The surface this binder covers is mostly helical, with hydrophobic side chains lying among charged ones and loops along its edges. It belongs to puromycin-sensitive aminopeptidase from Heteroscleromorpha, and the sequence may represent just one domain.

Target: MEWWTDLWLNEGFASWIEYLCVDYCHPEFDIWTQFLAQDYAQALSLDALSNSHPIEVIVGPPSEVEEIFDTISYSKGASVIRMLHNWIGDDDFRKGMNAYLTKYEYKNTKTVDLWTCLAAASGKPVMEVMKTWTQQMGYPVLTVDAKQEGNNRVLSISQKKFCADGNIKGFEDMLWQVPVTIATPQNPTAYKFVLDKTSATVTIEGLKPTDWIKVTDHFTFLKWA

The starting design is a 94-residue helical minibinder: GMKAHVDELNLKNPKIKKLAEEAADENDEFLKKEDITAEEMIALKSRLRRMARKVLADPDIDDEEDKAILLNYLMMLVLYLQYNFLERVRKKRQ

Computed backbone of the complex, before any changes:
């Protein structure tokens, strides 16, 4: 489906790149603070409602395009692209973007074409991960519980759809593939994995009880138990 | 140039094809310039988006397939414009 089922790609991606351009040209603007306060916050507020919609909506004729130019299409889209960029890293993202733009030189494209180029460049399962963010409504909240076992820190990490009204009825089985980065003093960039289940356990070896850890999912907020 | 790729879109409506060619030409001419600013890039992005809205709103254009092709193409031009601008700025600052 090459026409408007991929509208979010055009609007959300273009919005995110504009922030990159402005930040590079005018770092004094601190434009990413504006992104978090406006686009990100607004998108998560709307997407936490039960009547949200997936980023990749099925659209009819072009006359319906104005109805989907909303916060989900561009602000959540930009936020999901920001997550992807943080997950695969800038070097691989640039490599994939160059391949994508070269291959499709002003041709009509689909969201899958972008994922394919980024997966090839990064060696990561971009399409499988991104599908869970673009083809279903909502987003998860991660809960992290840490337990010190000698010189090991055992993390239990779980996900649940965030519902603004607290009512998860009908949403209990929703599952995202969540890129997670865990930083420690000894390895500030090393522990990366994708949470693809309701919960997972990660053991960090060689941590003193007083050593810090930082857990980042690159998209949403997380809670400590 | 990018105008040559418009024929590959298989647009049937000559009014829509002309708009696609004009957009591609404007993109090509912009990227030829040696000193371009973020403000100029954003202004071109805005013009491309206005062209898209004009086509959507035109009651005399009822070819929905060609409209969909043009809208996708215009947004792809925006992506191409923005990405090439970003890469150019990054190279200047290295």
């Amino acid at each position: 489906m090459e026409w408007w089922t991929d509208l979010w790609l055009n609007e959300g991606f273009a919005s995110w790149i504009e922030y990159l351009c402005v930040d590079y040209c005018h770092p004094e603007f601190d434009i990413w603070t504006q992104f978090l306060a406006q686009d990100y916050a607004q998108a998560l507020s709307l997407d936490a409602l039960s009547n949200s919609h997936p980023i990749e909506v099925i659209v009819g004729p072009p006359s319906e395009v104005e109805e989907i130019f909303d916060t989900i299409s561009y602000s959540k889209g930009a936020s999901v692209i920001r997550m992807l960029h943080n997950w695969i890293g800038d070097d691989d993202f640039r490599k994939g973007m160059n391949a994508y733009l070269t291959k499709y030189e002003y041709k009509n494209t689909k969201t899958v074409d972008l994922w394919t180029c980024l997966a090839a460049a990064s060696g990561k399962p971009v399409m499988e991960v991104m599908k869970t963010w673009t083809q279903q409504m909502g987003y998860p909240v991660l809960t992290v519980d840490a337990k010190q076992e000698g010189n090991n820190r055992v993390l239990s990490i779980s996900q649940k759809k965030f519902c603004a009204d607290g009512n998860i009825k009908g949403f209990e089985d929703m599952l995202w593939q969540v890129p997670v980065t865990i930083a420690t003093p000894q390895n500030p960039t090393a522990y990366k994995f994708v949470l693809d289940k309701t919960s997972a356990t990660v053991t960090i070896e060689g941590l003193k009880p007083t050593d810090w850890i930082k857990v980042t999912d690159h998209f949403t907020f997380l809670k400590w138990a | 140039g990018m105008k040559a790729h418009v024929d590959e879109l298989n647009l049937k409506n000559p009014k829509i094809k002309k708009l696609a060619e004009e957009a591609a030409d404007e993109n090509d001419e912009f990227l030829k310039k040696e000193d371009i600013t973020a403000e100029e890039m954003i202004a071109l992005k805005s013009r491309l988006r206005r062209m898209a809205r004009k086509v959507l709103a035109d009651p005399d254009i009822d070819d929905e397939e060609d409209k969909a092709i043009l809208l996708n193409y215009l947004m792809m031009l925006v992506l191409y414009l923005q990405y090439n601008f970003l890469e150019r700025v990054r190279k200047k600052r290295q």

All structures and binding outcomes here are computed, with no experimental measurement behind them. Each design mutates the best binder so far, called the current lead, so mutated residues always belong to the binder.

We begin with Lys45 to Phe and Ala68 to Glu. Lys45, in helix 3, forms a salt bridge with target Glu18 and a hydrogen bond to target Ala14's backbone. Ala68, in helix 4, touches target Trp3 and Pro62. In this variant, the predicted hold on the target is weaker. Phe45 keeps both neighbours but neither polar bond, and Glu68 loses target Pro62. Either change could be responsible.

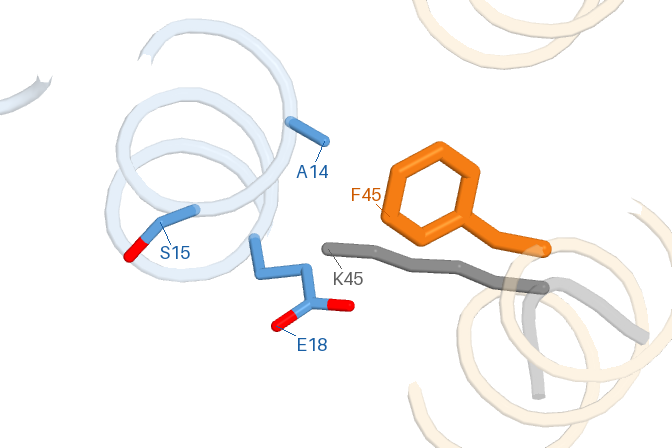
Lys45 to Phe, with the old side chain gray, the new one orange, and target Ala14, Ser15 and Glu18 blue. The close-ups each come from a single predicted structure, whose polar contacts are dashed; the text follows the consensus of the predictions, so the two can differ.

Next come Asn27 to Gln in helix 2 and Val78 to Ile in helix 4. Asn27 has no stable target contact, and Val78 grazes target Ala14. Assessed computationally, the design performs like the current lead. Both replacements stay peripheral, which probably explains why.

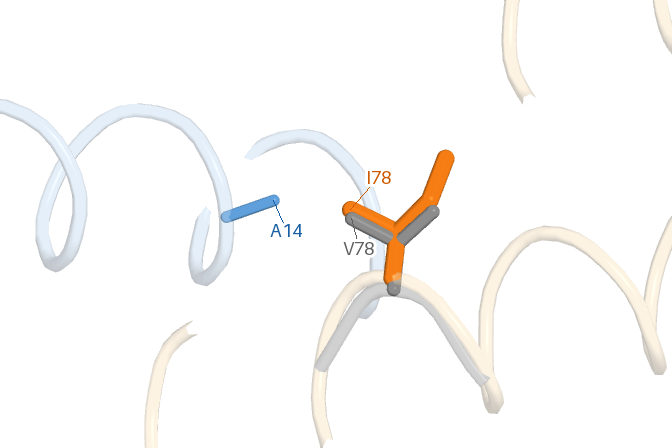
Val78 to Ile beside target Ala14.

Ile69 to Arg alters a helix 4 residue that brushes target Asn108. Swapped into the current lead, it leaves predicted binding about the same. The arginine finds no lasting partner, so little seems lost or gained.

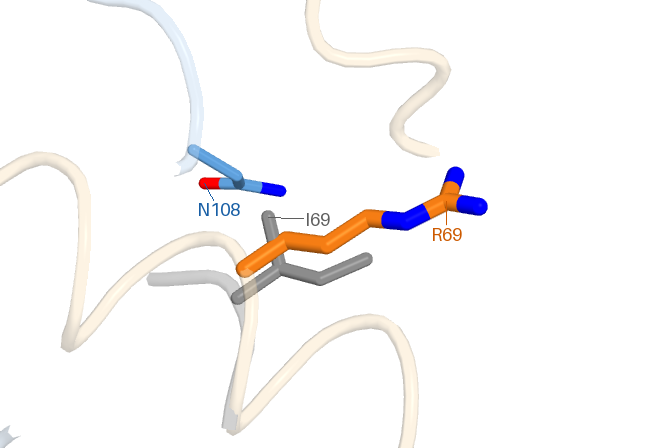
Ile69 to Arg near target Asn108.

Met75 to Tyr changes a helix 4 residue resting on target Asn10. According to the model, this likely has no effect on binding. Tyrosine keeps that contact and adds target Leu9, suggesting room for a ring but no reward.

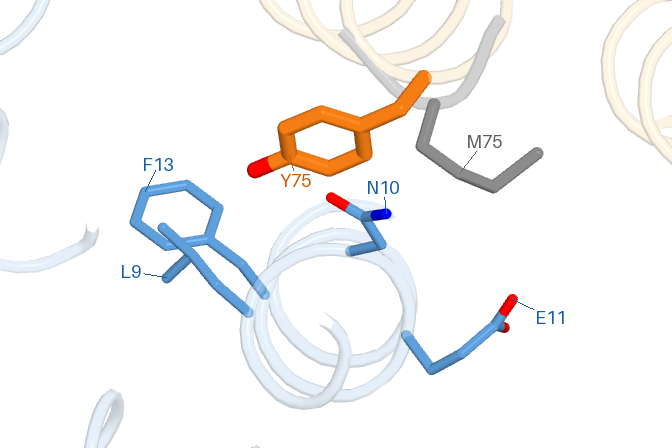
Met75 to Tyr with target Leu9, Asn10, Glu11 and Phe13.

Now combine Met75 to Pro, Leu86 to Lys and Glu87 to Ala, all in helix 4. Met75 meets target Asn10, Leu86 lies against target Leu20, Cys21 and Tyr24, and Glu87 pairs with target Arg94. Predicted binding goes down sharply. The model cannot place the binder reliably, so we can only infer causes: proline disrupts helices, lysine brings charge to a hydrophobic patch, and alanine cannot form a salt bridge.

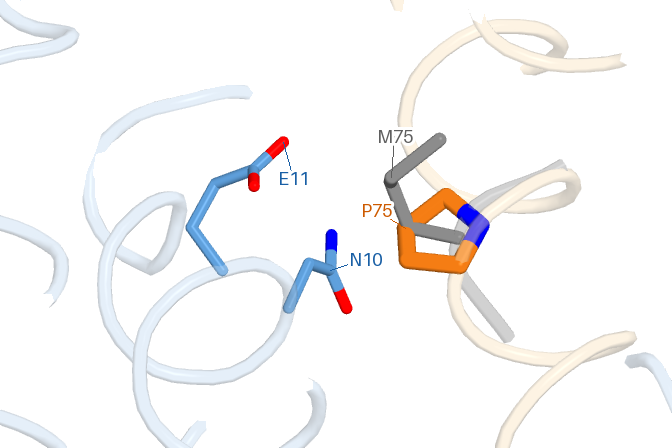
Met75 to Pro, laid onto the earlier design's pose, near target Asn10 and Glu11.

Leu79 to Ile reshapes a helix 4 side chain touching target Phe13 and Ala14. The variant's modelled hold is essentially unchanged. Isoleucine retains only the Phe13 contact, and similar hydrophobic bulk apparently suffices.

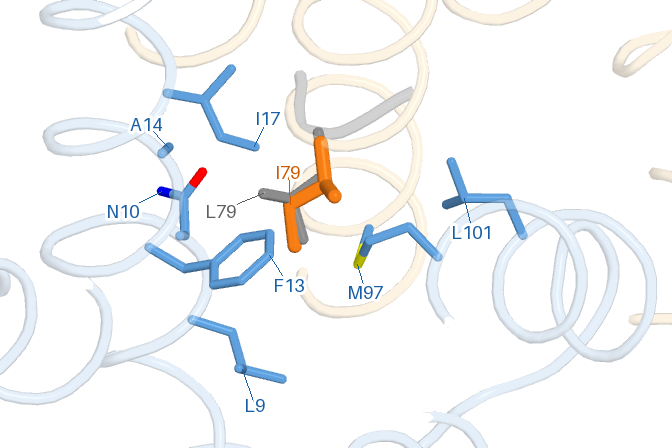
Leu79 to Ile among target residues including Asn10, Phe13 and Ala14.

Glu64 to Leu sits early in helix 4, where the glutamate meets target Pro61 and Pro62. This design is predicted to underperform the current lead. Leucine keeps only Pro62, which binder Leu56 and Lys67 both release, so the grip on this loop may loosen.

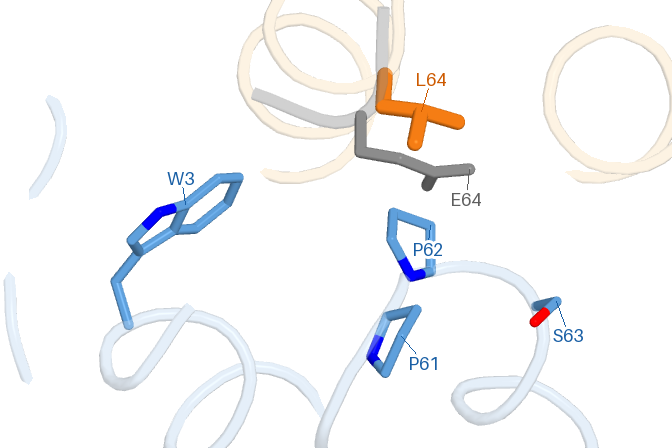
Glu64 to Leu with target Trp3, Pro61, Pro62 and Ser63.

Consider Tyr80 to Arg with Glu87 to Asp, both in helix 4. Tyr80 skims target Leu101 and Tyr106, while Glu87 bridges to target Arg94. Placed in the current lead, the pair impairs computed binding. Arg80 reaches target Glu105 and hydrogen-bonds to target Leu101's backbone, but Asp87 loses the salt bridge. Aspartate may be too short, though its effect is not isolated.

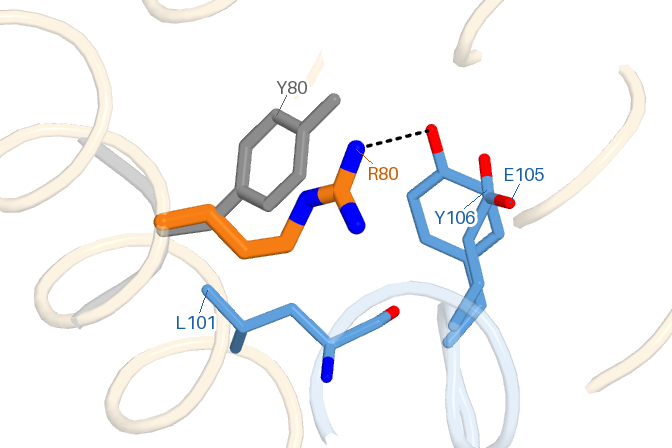
Tyr80 to Arg near target Leu101, Glu105 and Tyr106.

Tyr83 to Trp enlarges a helix 4 ring that touches target Met97, Asn98 and Leu101 and hydrogen-bonds to target Asn98 and the Arg94 backbone. From what the model says, this likely enhances binding. Tryptophan gives up the backbone bond, keeps the Asn98 bond and adds packing against target Phe93 and Arg94. The broader ring probably fills this site better, and the design becomes the current lead.

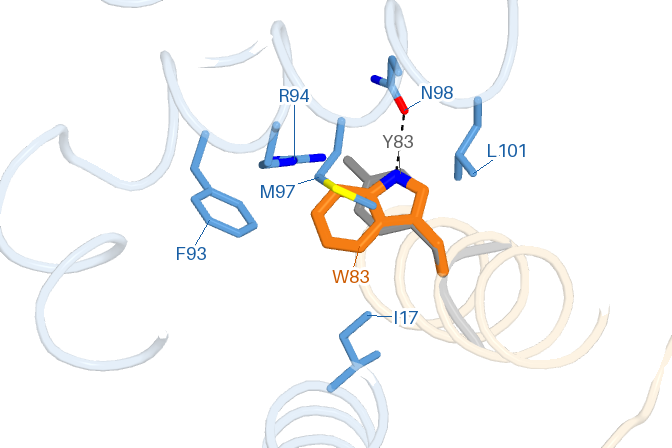
Tyr83 to Trp among target Ile17, Phe93, Arg94, Met97, Asn98 and Leu101.

Gln94 to Asn shortens the binder's terminal residue, which just reaches target Arg94. Predicted binding stays put. Asparagine makes no persistent contact, suggesting that this tail contributes little.

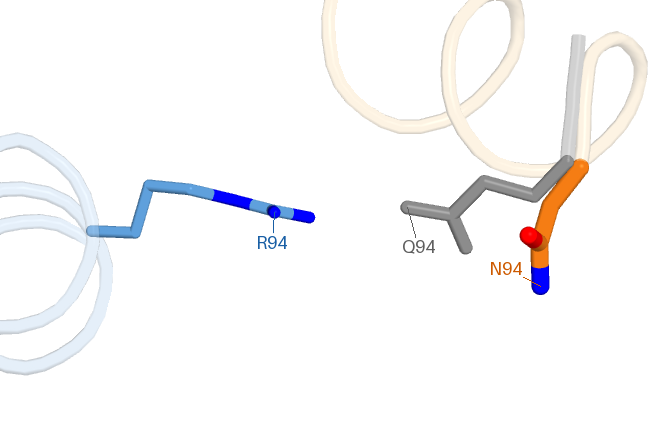
Gln94 to Asn beside target Arg94.

Another helix 4 design pairs Met76 to Phe with Trp83 to Tyr. Met76 rests on target Tyr100, and Trp83 occupies the site just described. The variant's hold is expected to be weaker. Phe76 shifts to target Leu101, Tyr104 and Glu105, while Tyr83 loses target Phe93 and Arg94. Undoing the tryptophan gain plausibly contributes, leaving the role of Phe76 uncertain.

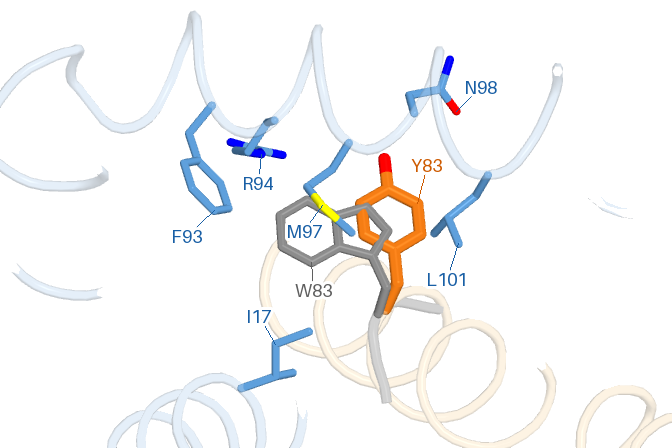
Trp83 to Tyr among target Ile17, Phe93, Arg94, Met97, Asn98 and Leu101.

Take Met2 to Ile, Arg53 to Ser and Leu77 to Phe, in helices 1, 3 and 4. Met2 and Leu77 both touch target Tyr106, whereas Arg53 has no regular target partner. In the calculation, this design falls far below the current lead. Phe77 keeps the tyrosine contact, Ile2 loses it, and Ser53 stays unengaged. Poorer packing around target Tyr106 may matter, but the contacts hardly explain so large a drop.

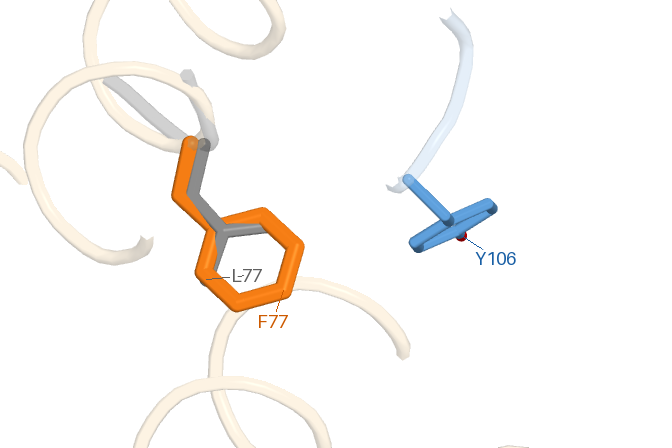
Leu77 to Phe beside target Tyr106.

Ala38 to Phe now accompanies Glu64 to Leu. Ala38, in helix 3, touches target Cys25, while Glu64 here meets target Pro61 and Pro62 and hydrogen-bonds to target Ser63. Swapped into the current lead, the pair boosts predicted binding, and both mutations carry forward. Phe38 spreads across target Cys21, Val22, Cys25 and His26, and Leu64 retains only target Pro61. Elsewhere, binder Asp28 and Arg49 gain hydrogen bonds to target Tyr106 and Tyr74, respectively. Since Leu64 alone was unfavorable, the ring is the likelier source of the gain, although that comparison used an earlier lead.

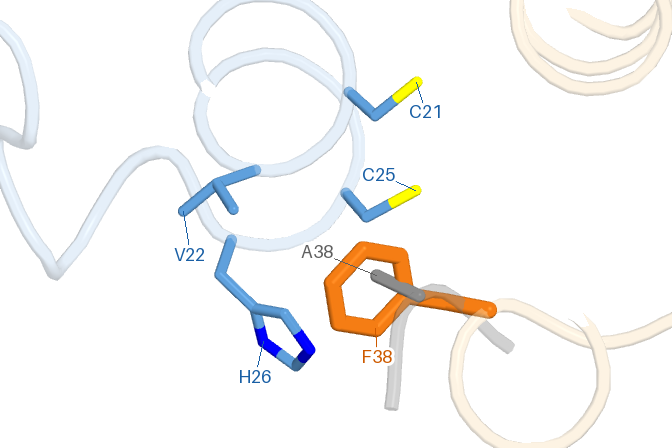
Ala38 to Phe with target Cys21, Val22, Cys25 and His26.

We then combine Asn27 to Gln, Glu34 to Pro and Leu79 to Ile. Asn27 grazes target Tyr106, Glu34 lies in a loop without lasting target contact, and Leu79 touches target Phe13 and Ala14. The model indicates that binding likely improves, making this the current lead. Ile79 adds target Asn10, while the other two gain no contacts. Proline might stiffen the loop, and the other mutations looked neutral earlier, but this design cannot apportion credit.

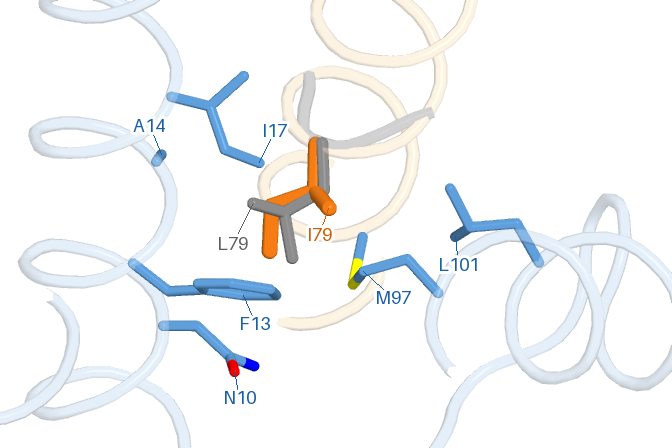
Leu79 to Ile among target residues including Asn10, Phe13, Ala14 and Ile17.

Next are Arg53 to Tyr, Glu87 to Tyr and Gln94 to Asn. Arg53 has no settled target contact, Glu87 pairs with target Arg94, and Gln94 brushes that same arginine. Computed binding goes down steeply, and no dependable bound arrangement emerges. Asn94 was tolerated alone, so suspicion falls on the tyrosines, which remove charges at positions 53 and 87.

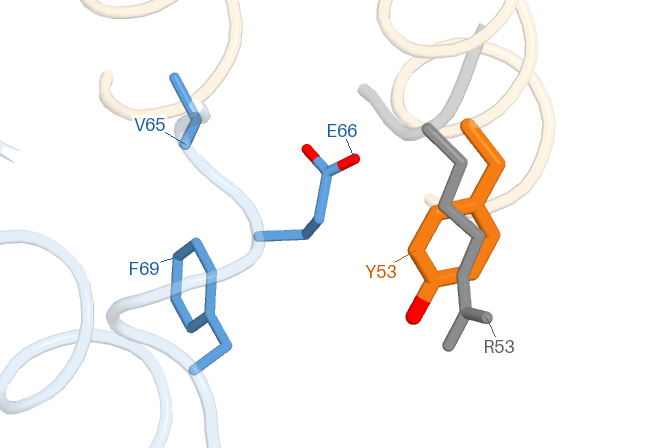
Arg53 to Tyr with target Val65, Glu66 and Phe69.

Phe38 to Ala, Leu64 to Glu and Ile79 to Leu restore three starting residues. Phe38 covers the patch around target Cys25, Leu64 skims target Trp4 and Pro61, and Ile79 meets target Asn10, Phe13 and Ala14. This variant's predicted hold is far weaker. Ala38 reaches only target Cys25, Glu64 regains target Pro61 and Pro62, and Leu79 touches target Phe13 and Leu101. Helices 1 and 2 also lose contacts with target Asn108 and Tyr106. Removing the ring probably matters, though all three mutations act together.

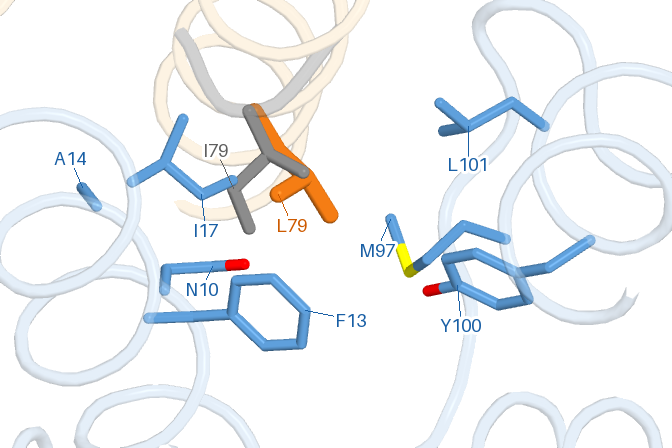
Ile79 to Leu among target residues including Asn10, Phe13, Ala14 and Leu101.

The best design overall therefore carries Asn27 to Gln, Glu34 to Pro, Ala38 to Phe, Glu64 to Leu, Leu79 to Ile and Tyr83 to Trp. It is predicted to bind far better than the starting design, with a confidently modelled interface.

Final sequence: GMKAHVDELNLKNPKIKKLAEEAADEQDEFLKKPDITFEEMIALKSRLRRMARKVLADPDIDDLEDKAILLNYLMMLVIYLQWNFLERVRKKRQ

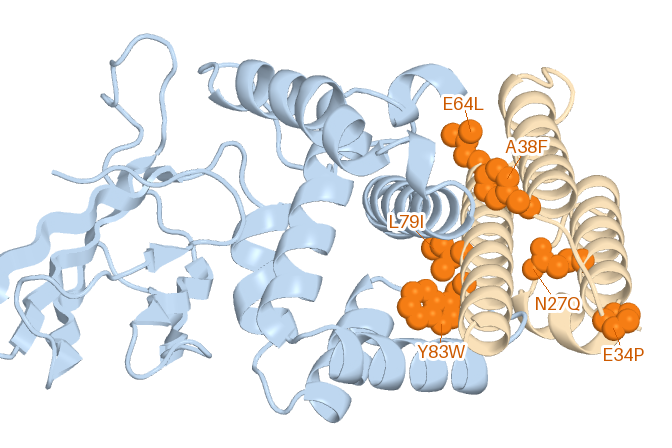
The final complex, with the target pale blue, the binder pale orange, and side chains that differ from the start as orange spheres.

Against this target, the predictions favor a largely hydrophobic face on helix 4, supported by helix 3. The clearest preference is tryptophan at binder position 83, against target Phe93, Met97 and Leu101. Phenylalanine at 38, over target Cys21 and Cys25, is probably favored too. Position 79 accepts leucine or isoleucine, and 75 accepts methionine or tyrosine. In the final model, binder Leu86 covers target Leu20 and Tyr24, while binder Met2, Tyr73 and Leu77 gather around target Tyr106.

Polar contacts complete the interface. Binder Lys45, Arg49 and Glu87 pair with target Glu18, Glu11 and Arg94, respectively, and binder Asn72 hydrogen-bonds to target Asn10 and Asn108. The predictions argue against replacing Lys45 or Glu87, putting proline inside helix 4, or adding charge at position 86. They also suggest caution with binder Arg53, despite its lack of a target partner. Each of these warnings rests on combined mutations, so each remains an inference.